# Shaping a minibinder against an Aspergillus C-type lectin domain

The target is a C-type lectin domain-containing protein from Aspergillus, and the sequence used may cover only one of its domains.

Target sequence: MLFAIASLLTTALAAQGALAASTTSTLGTQHCHSADQYGKYKDVKARVQQFGASMACYKKGGIISSGDSPISWYVTGANDKPGYNYGISWIDGCEGEPQNSSTPVDGATCEDLLIGNWKNCNNNGAGGWIDAGCVRYTFYPSV

The binder is an 81-residue miniprotein.

Starting sequence: SAIAVFIKFLKENVDDDIERKEYIYIFVNSVFDNYSKKLKNMSKKEQLKRLLEIAKEYKKDDPVVKEFYDYLKKKYLEMED

Here is the predicted structure of the unmutated complex.
Amino acid sequence: MLFAIASLLTTALAAQGALAASTTSTLGTQHCHSADQYGKYKDVKARVQQFGASMACYKKGGIISSGDSPISWYVTGANDKPGYNYGISWIDGCEGEPQNSSTPVDGATCEDLLIGNWKNCNNNGAGGWIDAGCVRYTFYPSV
Amino acid sequence: SAIAVFIKFLKENVDDDIERKEYIYIFVNSVFDNYSKKLKNMSKKEQLKRLLEIAKEYKKDDPVVKEFYDYLKKKYLEMED
């Protein structure tokens, strides 16, 4: 039974391995949350962003399609700091073929898009979102 | 696995011993926070035991893997039911 968690995670990853999207998707415009939507937060260290993005992208690496559950990774804040959320989801109602969430567009990885939601938004660390085809990549801080 | 991704992150981004221990702490707590909702009926101690068993499959002659494993083992032994 100790392999059940690994088996469940492996089963999800094995489904990812059945199909590889043959082409990259079209990258949407960067959207930024309102600076006051999540309270006031200072920017976090770039290494925290790299860690959180890598974990989220691994958790949902590979093929994503309509009906797949949203994936998120939460990085716990240290010493009274807020935590950070990294999300990958199929846009509700979006009609499209399954996509490779790990390599959403030429020249940018899943990690690049998630980190970009922090790096490219000048909003006190409130983050943002960006779409690649039917897949939404999101970053926001937690209270 | 999540452990493999984390070890890669540590090896590529963190070369300070004190900082590496801080990231190990963050990772272990993040695992509890991220998987408890999706792993019904499983306590945090049971989840940590599963992490330990997965970590045993990595070669412990890698100092980073050994440090990670030792932290997990210590935390597991400190945990009550």
């Amino acid at each position: 039974m100790l392999f059940a968690i690994a088996s469940l995670l492996t089963t999800a990853l094995a489904a990812q391995g059945a199909l590889a999207a043959s082409t990259t998707s079209t990258l949407g415009t960067q959207h930024c949350h309102s600076a006051d939507q999540y309270g006031k937060y200072k920017d976090v260290k770039a290494r925290v962003q790299q860690f959180g993005a890598s974990m989220a992208c691994y958790k949902k690496g590979g093929i994503i399609s309509s009906g797949d559950s949203p994936i998120s990774w939460y990085v716990t804040g240290a010493n009274d700091k807020p935590g950070y959320n990294y999300g990958i989801s199929w846009i509700d109602g979006c009609e499209g073929e399954p996509q490779n969430s790990s390599t959403p567009v030429d020249g940018a990885t899943c990690e690049d898009l998630l980190i970009g939601n922090w790096k490219n938004c000048n909003n006190n660390g409130a983050g943002g979102w960006i779409d690649a085809g039917c897949v939404r990549y999101t970053f926001y801080p937690s209270v | 696995s999540a452990i493999a991704v984390f070890i890669k992150f540590l090896k590529e981004n963190v070369d300070d011993d004190i900082e590496r221990k801080e990231y190990i702490y963050i990772f272990v707590n993040s695992v509890f926070d991220n998987y408890s909702k999706k792993l019904k009926n499983m306590s945090k101690k049971e989840q940590l035991k599963r992490l330990l068993e997965i970590a045993k499959e990595y070669k412990k002659d890698d100092p980073v893997v050994k440090e990670f494993y030792d932290y997990l083992k210590k935390k597991y032994l400190e945990m009550e039911d």

The site combines a helical stretch of the target, carrying Arg47, Val48, Gln50, Phe51, Ser54, Met55 and Tyr58, with a strand running from Ser72 to Val75 and the loop residue Thr76. The binder faces it with helices 1 and 2.

All structures and outcomes here are predictions, with no binding experiments behind them. Each step compares a mutation with the template, the best design so far, and the template changes only when a mutation improves on it.

## The edges of the site

Step 1. True or false: would Asn34→Ser, in binder helix 2, favor binding relative to the template?

Result: False; it is predicted to disfavor binding. Asn34 lies against the target's Trp73 and Tyr74 and hydrogen-bonds to the Tyr74 backbone. The serine variant has no reliable modelled placement, so its contacts are unknown, but the shorter side chain may fail to reach the strand.

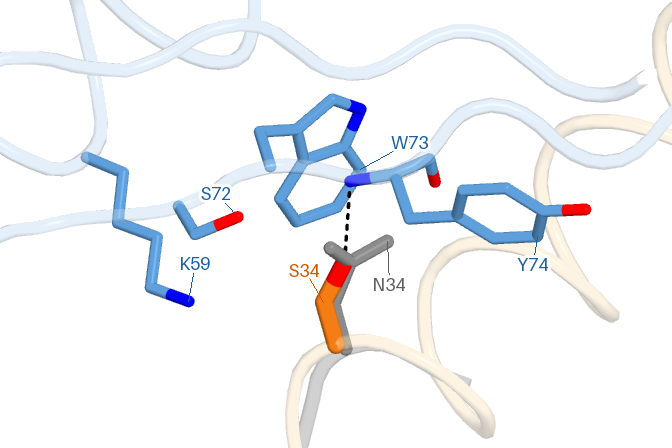
Asn34→Ser near target Lys59, Ser72, Trp73 and Tyr74, with the old side chain in gray, the new one in orange and target residues in blue. The close-ups each come from a single predicted structure, whose polar contacts are dashed; the description keeps to bonds found in a majority of the models.

Step 2. How does Asn13→His, in helix 1, compare with the template?

Result: It probably matches the template in predicted binding. Either residue hydrogen-bonds to the target's Arg47 through its own backbone, which may explain why the swap is tolerated. Histidine also touches target Gln50, without evident benefit, so Asn13 stays.

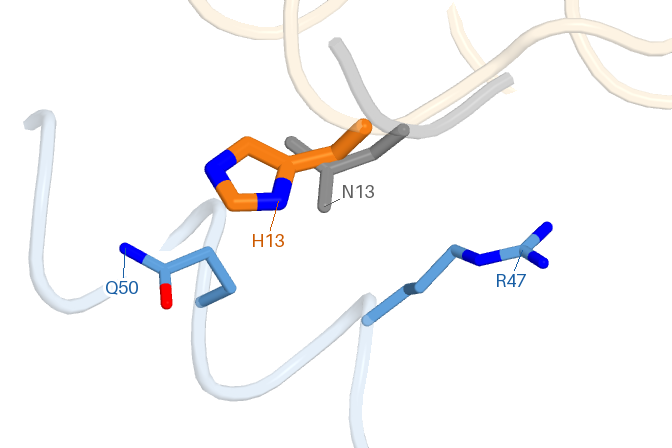
Asn13→His beside target Arg47 and Gln50.

Step 3. Does Ala2→His, at the start of helix 1, affect how the binder holds the target?

Result: It seems to: predicted binding improves greatly. Alanine only grazes the target's Met55 and Tyr58. Histidine rests against these residues and Trp73, and hydrogen-bonds to the Met55 backbone. Its flat, polar ring plausibly fills unused space among the aromatics while satisfying a backbone group. Elsewhere, binder Asn13 gains side contact with target Arg47, and binder Tyr23 with target Phe51. His2 joins the template.

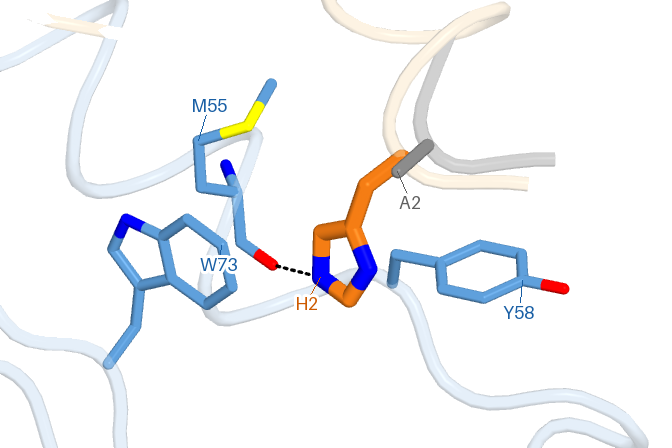
Ala2→His among target Met55, Tyr58 and Trp73.

## The middle of helix 2

Step 4. Is Ile26→Leu likely to hurt the interaction with the target?

Result: No, it is predicted to help. Isoleucine contacts the target's Phe51 and Ala78, whereas leucine keeps Phe51 and meets Val75 and Thr76. The two are equal in size, so the gain probably reflects shape, with leucine branching farther from the backbone. Binder Phe6 also picks up target Met55, while Asn13 gives up its added contact with Arg47. Leu26 is carried forward alongside His2.

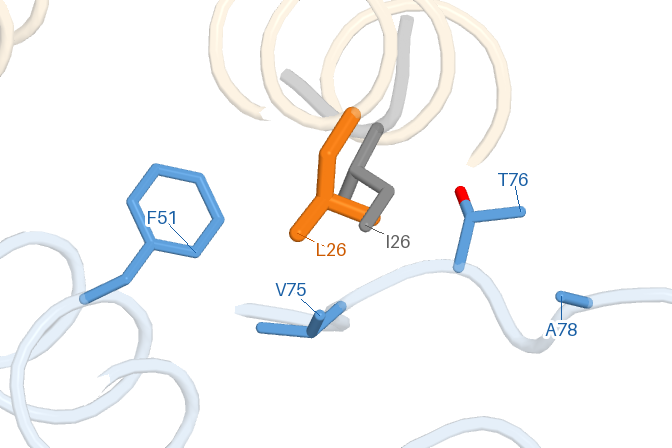
Ile26→Leu near target Phe51, Val75, Thr76 and Ala78.

Step 5. True or false: would Ser30→Asn favor binding relative to the template?

Result: False; the prediction is weaker binding. Ser30 sits against the target's Trp73 and hydrogen-bonds with the backbone and side chain of Thr76. Asparagine keeps Trp73 and adds Val75, but retains only the bond to the Thr76 backbone. Binder Tyr23, Asn29 and Lys38 also lose their respective contacts with target Val48, Thr76 and Ser72. A larger side chain may push the helix out of position.

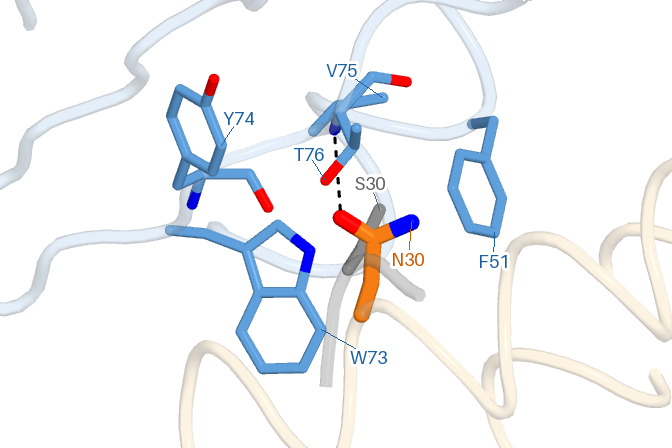
Ser30→Asn beside target Phe51 and Trp73 through Thr76.

Step 6. How does Phe27→Arg compare with the template?

Result: It is expected to bind far less well. Phe27 nestles among the target's Phe51, Met55 and Trp73. No dependable pose emerges for the arginine variant, but burying a charge in this nonpolar patch would probably be costly.

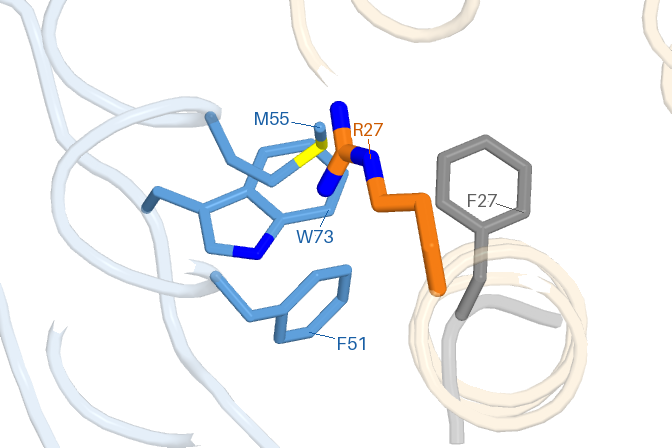
Phe27→Arg laid onto the template's pose, with target Phe51, Met55 and Trp73.

Step 7. Does Ser30→Ile affect how the binder holds the target?

Result: It seems to: predicted binding weakens sharply. The variant cannot be placed with confidence. Isoleucine is bulkier than serine and has no hydroxyl to offer the target's Thr76. Together with the asparagine result, this suggests a tight spot suited to a small polar residue.

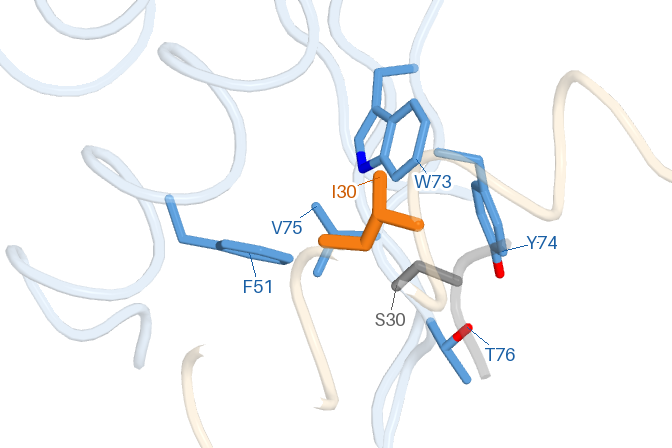
Ser30→Ile laid onto the template's pose, with target Phe51 and Trp73 through Thr76.

## The face of the target helix

Step 8. Is Phe6→Met, in helix 1, likely to hurt the interaction?

Result: Yes, it is predicted to hurt a great deal. Phe6 touches the target's Phe51 and Met55, while methionine keeps only Met55. Binder Leu26 also loses target Thr76. A flexible chain seems a poor substitute for a rigid ring here, even though it is hydrophobic.

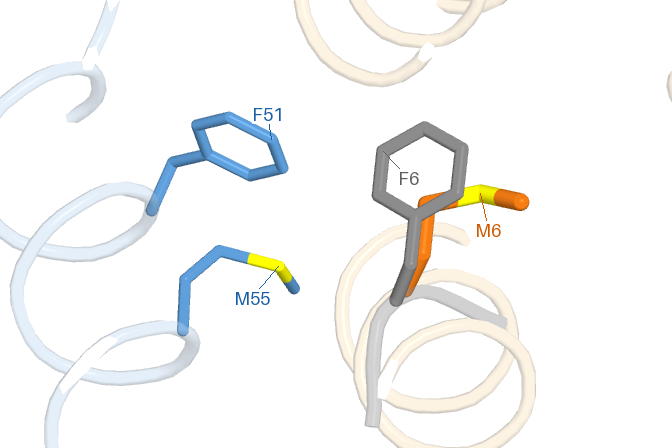
Phe6→Met beside target Phe51 and Met55.

Step 9. True or false: would Ser1→Tyr, at the binder's N-terminus, favor binding relative to the template?

Result: False; it is predicted to disfavor binding strongly. Ser1 hydrogen-bonds through its backbone to the target's Tyr58, and the tyrosine variant yields no trustworthy pose. Tyrosine has the same backbone groups, so the old contact does not explain the drop, though crowding is a possibility.

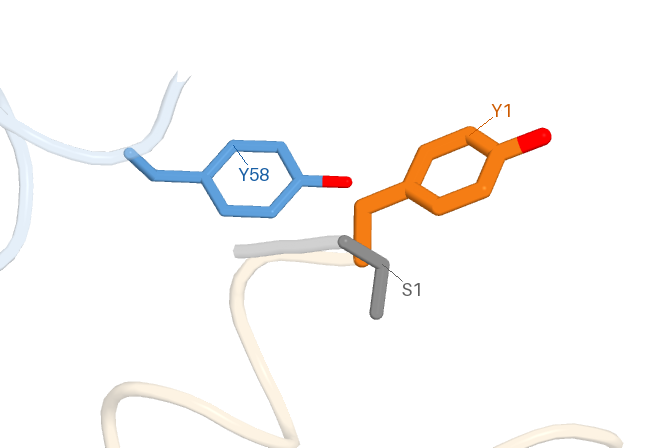
Ser1→Tyr near target Tyr58.

Step 10. How does Leu26→Gln, in helix 2, compare with the template?

Result: It falls far behind in predicted binding. Leucine fits against the target's Phe51, Val75 and Thr76, whereas glutamine only brushes Phe51, Thr76 and Ala78. Its polar amide is probably ill suited to this largely nonpolar surface. New contacts from binder Asn13 to target Arg47, and from binder Ser30 to the target's Tyr74 backbone, do not compensate.

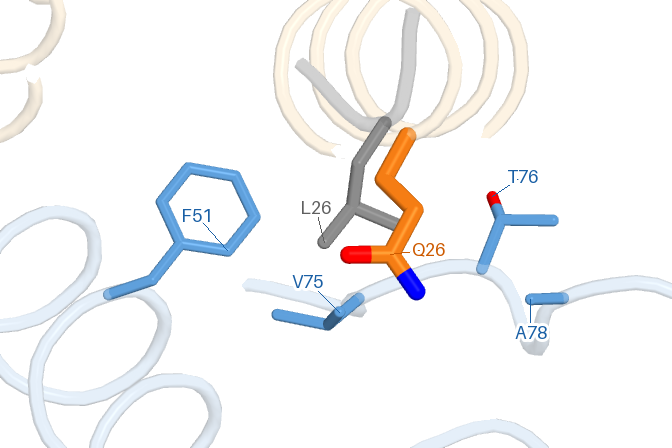
Leu26→Gln near target Phe51, Val75, Thr76 and Ala78.

Step 11. Does Leu26→Ala affect how the binder holds the target?

Result: It seems to: computed binding weakens. Alanine still touches the target's Phe51 but no longer reaches Val75 or Thr76. Binder Tyr23 loses target Val48, Asn29 loses Thr76, and Ser30 loses its bond to the Thr76 backbone. Leucine may therefore both fill space and steady its neighbors.

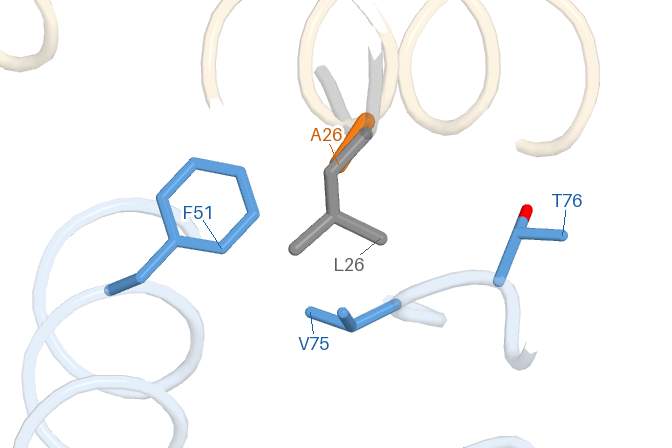
Leu26→Ala beside target Phe51, Val75 and Thr76.

Step 12. Is Phe6→Trp likely to hurt the interaction?

Result: Yes, a large loss of binding is predicted. Tryptophan keeps the target's Phe51 but loses Met55, the reverse of methionine. Binder Leu26 and Lys38 also part from target Thr76 and Ser72, respectively. Being aromatic is apparently not enough, since of the residues tried only phenylalanine spans Phe51 and Met55.

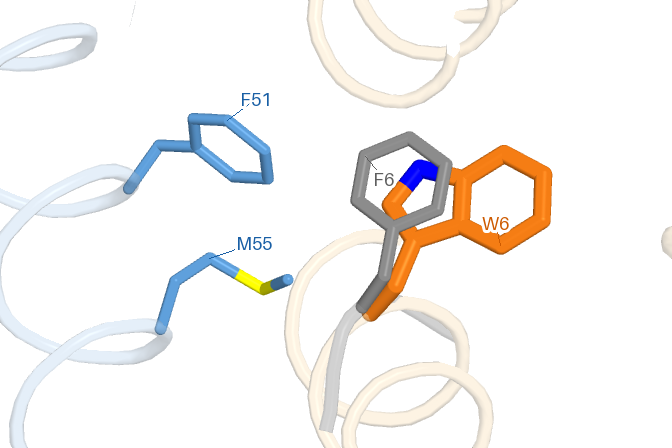
Phe6→Trp beside target Phe51 and Met55.

## Across the site, from Arg47 to Tyr74

Step 13. True or false: would Asn13→Asp, in helix 1, favor binding relative to the template?

Result: False; binding is computed to weaken. A negative charge near the target's Arg47 looks attractive, but aspartate makes only the backbone hydrogen bond that asparagine already makes, and no salt bridge appears. The contacts leave the decline unexplained.

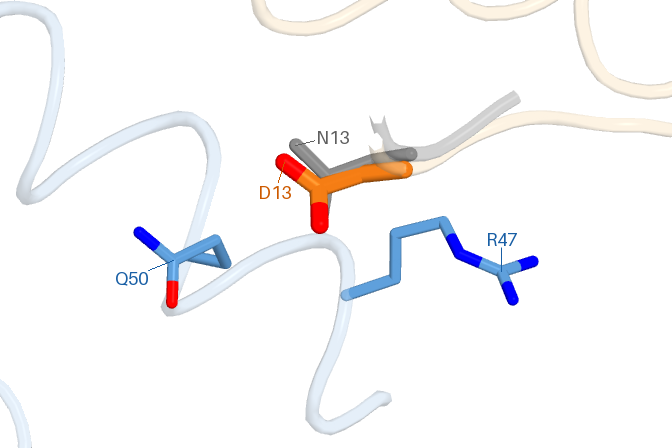
Asn13→Asp beside target Arg47 and Gln50.

Step 14. How does Leu26→Phe, in helix 2, compare with the template?

Result: It is predicted to underperform by a wide margin. Despite its size, phenylalanine contacts only the target's Phe51, giving up Val75 and Thr76, and binder Lys38 loses its bond to the target's Ser72 backbone. With isoleucine, glutamine and alanine also trailing leucine, this position seems to need a particular shape as well as a nonpolar surface.

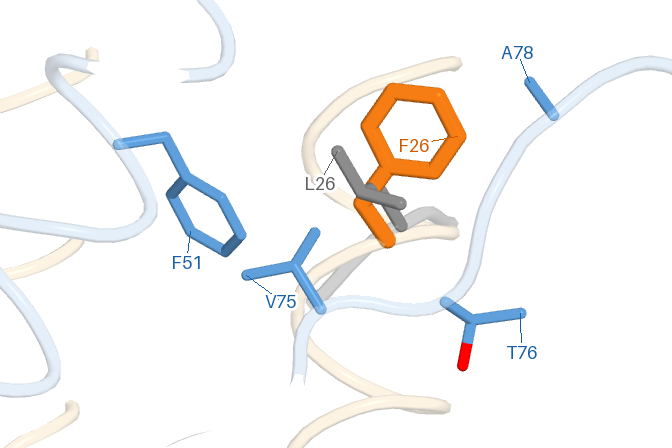
Leu26→Phe near target Phe51, Val75, Thr76 and Ala78.

Step 15. Does Phe27→Leu, in helix 2, affect how the binder holds the target?

Result: It seems to: modelled binding becomes much weaker. Leucine keeps the target's Phe51 but misses Met55 and Trp73. Binder Glu19 loses its packing against target Arg47, and Tyr23 loses Val48 and Phe51. Binder Ser30 forms new hydrogen bonds to target Trp73 and the Tyr74 backbone, without making up the difference. As arginine also fares poorly, the patch probably calls for a broad, nonpolar ring.

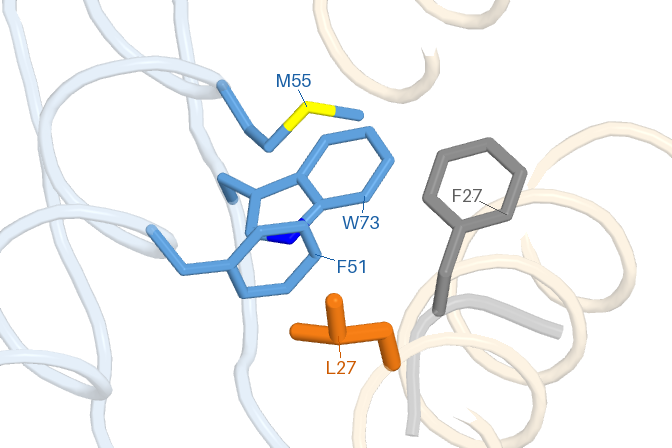
Phe27→Leu among target Phe51, Met55 and Trp73.

Step 16. Is Val5→Ala, in helix 1, likely to hurt the interaction?

Result: No, it is expected to help. Valine touches the target's Ser54, Met55 and Tyr58, and alanine keeps only Tyr58. Binder Ser1 also loses its bond to Tyr58, and Asn29 its contact with target Thr76. These losses do not explain the gain, although alanine favors helices more than valine does and may relieve crowding. Ala5 joins His2 and Leu26 in the template.

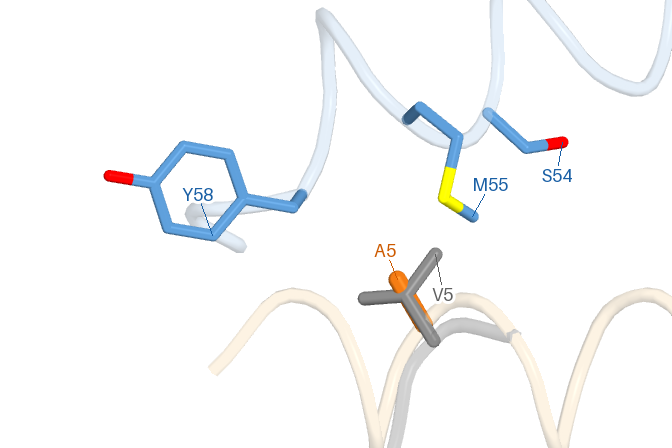
Val5→Ala beside target Ser54, Met55 and Tyr58.

Step 17. True or false: would Asn34→Val, in helix 2, favor binding relative to the template?

Result: False; predicted binding drops steeply. Valine still lies against the target's Trp73 and Tyr74, but its side chain cannot hydrogen-bond to the Tyr74 backbone. Binder Asn13 regains side contact with target Arg47, which does not offset this. Given that serine also does worse, the position probably needs both the reach and the polarity of asparagine.

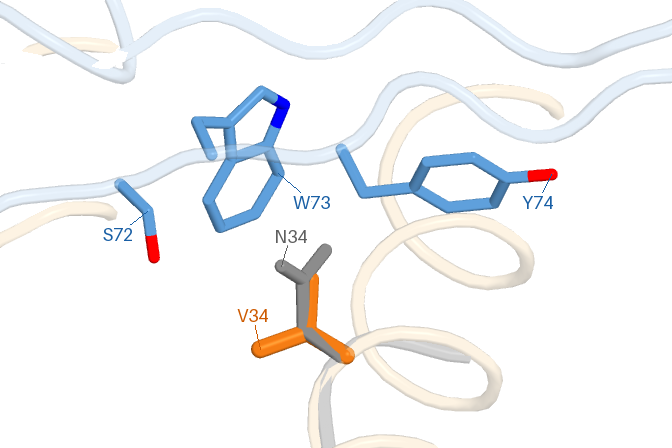
Asn34→Val near target Ser72, Trp73 and Tyr74.

## What this target wants from a binder

The best design carries Ala2→His/Val5→Ala/Ile26→Leu. It is predicted to bind far better than the starting design, and its interface is modelled with confidence.

Final sequence: SHIAAFIKFLKENVDDDIERKEYIYLFVNSVFDNYSKKLKNMSKKEQLKRLLEIAKEYKKDDPVVKEFYDYLKKKYLEMED

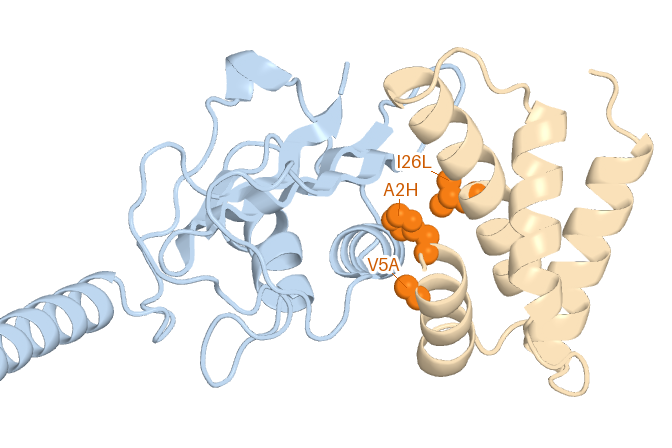
The final complex, with the target in pale blue, the binder in pale orange and the side chains that differ from the start as orange spheres.

The predictions favor a closely fitted nonpolar core around the target's Phe51, Met55 and Trp73, made from phenylalanine at binder positions 6 and 27 and leucine at 26. Near the target's Tyr58, they favor histidine at position 2, which brings the largest gain, and a small alanine at 5.

Along the target's strand and the adjoining loop, they favor polar side chains of the right length: serine at binder position 30 for the Thr76 backbone, and asparagine at 34 for the Tyr74 backbone. Position 13 accepts asparagine or histidine. Binder Phe9, Glu19, Tyr23, Asp33, Lys37 and Lys38 also contact the target, with Glu19 forming a salt bridge to Arg47, but their preferences are untested.

The predictions argue against charged or polar residues at 27 and 26, resizing the core side chains, extra bulk at 1 or 30, aspartate at 13, and giving up the amide at 34.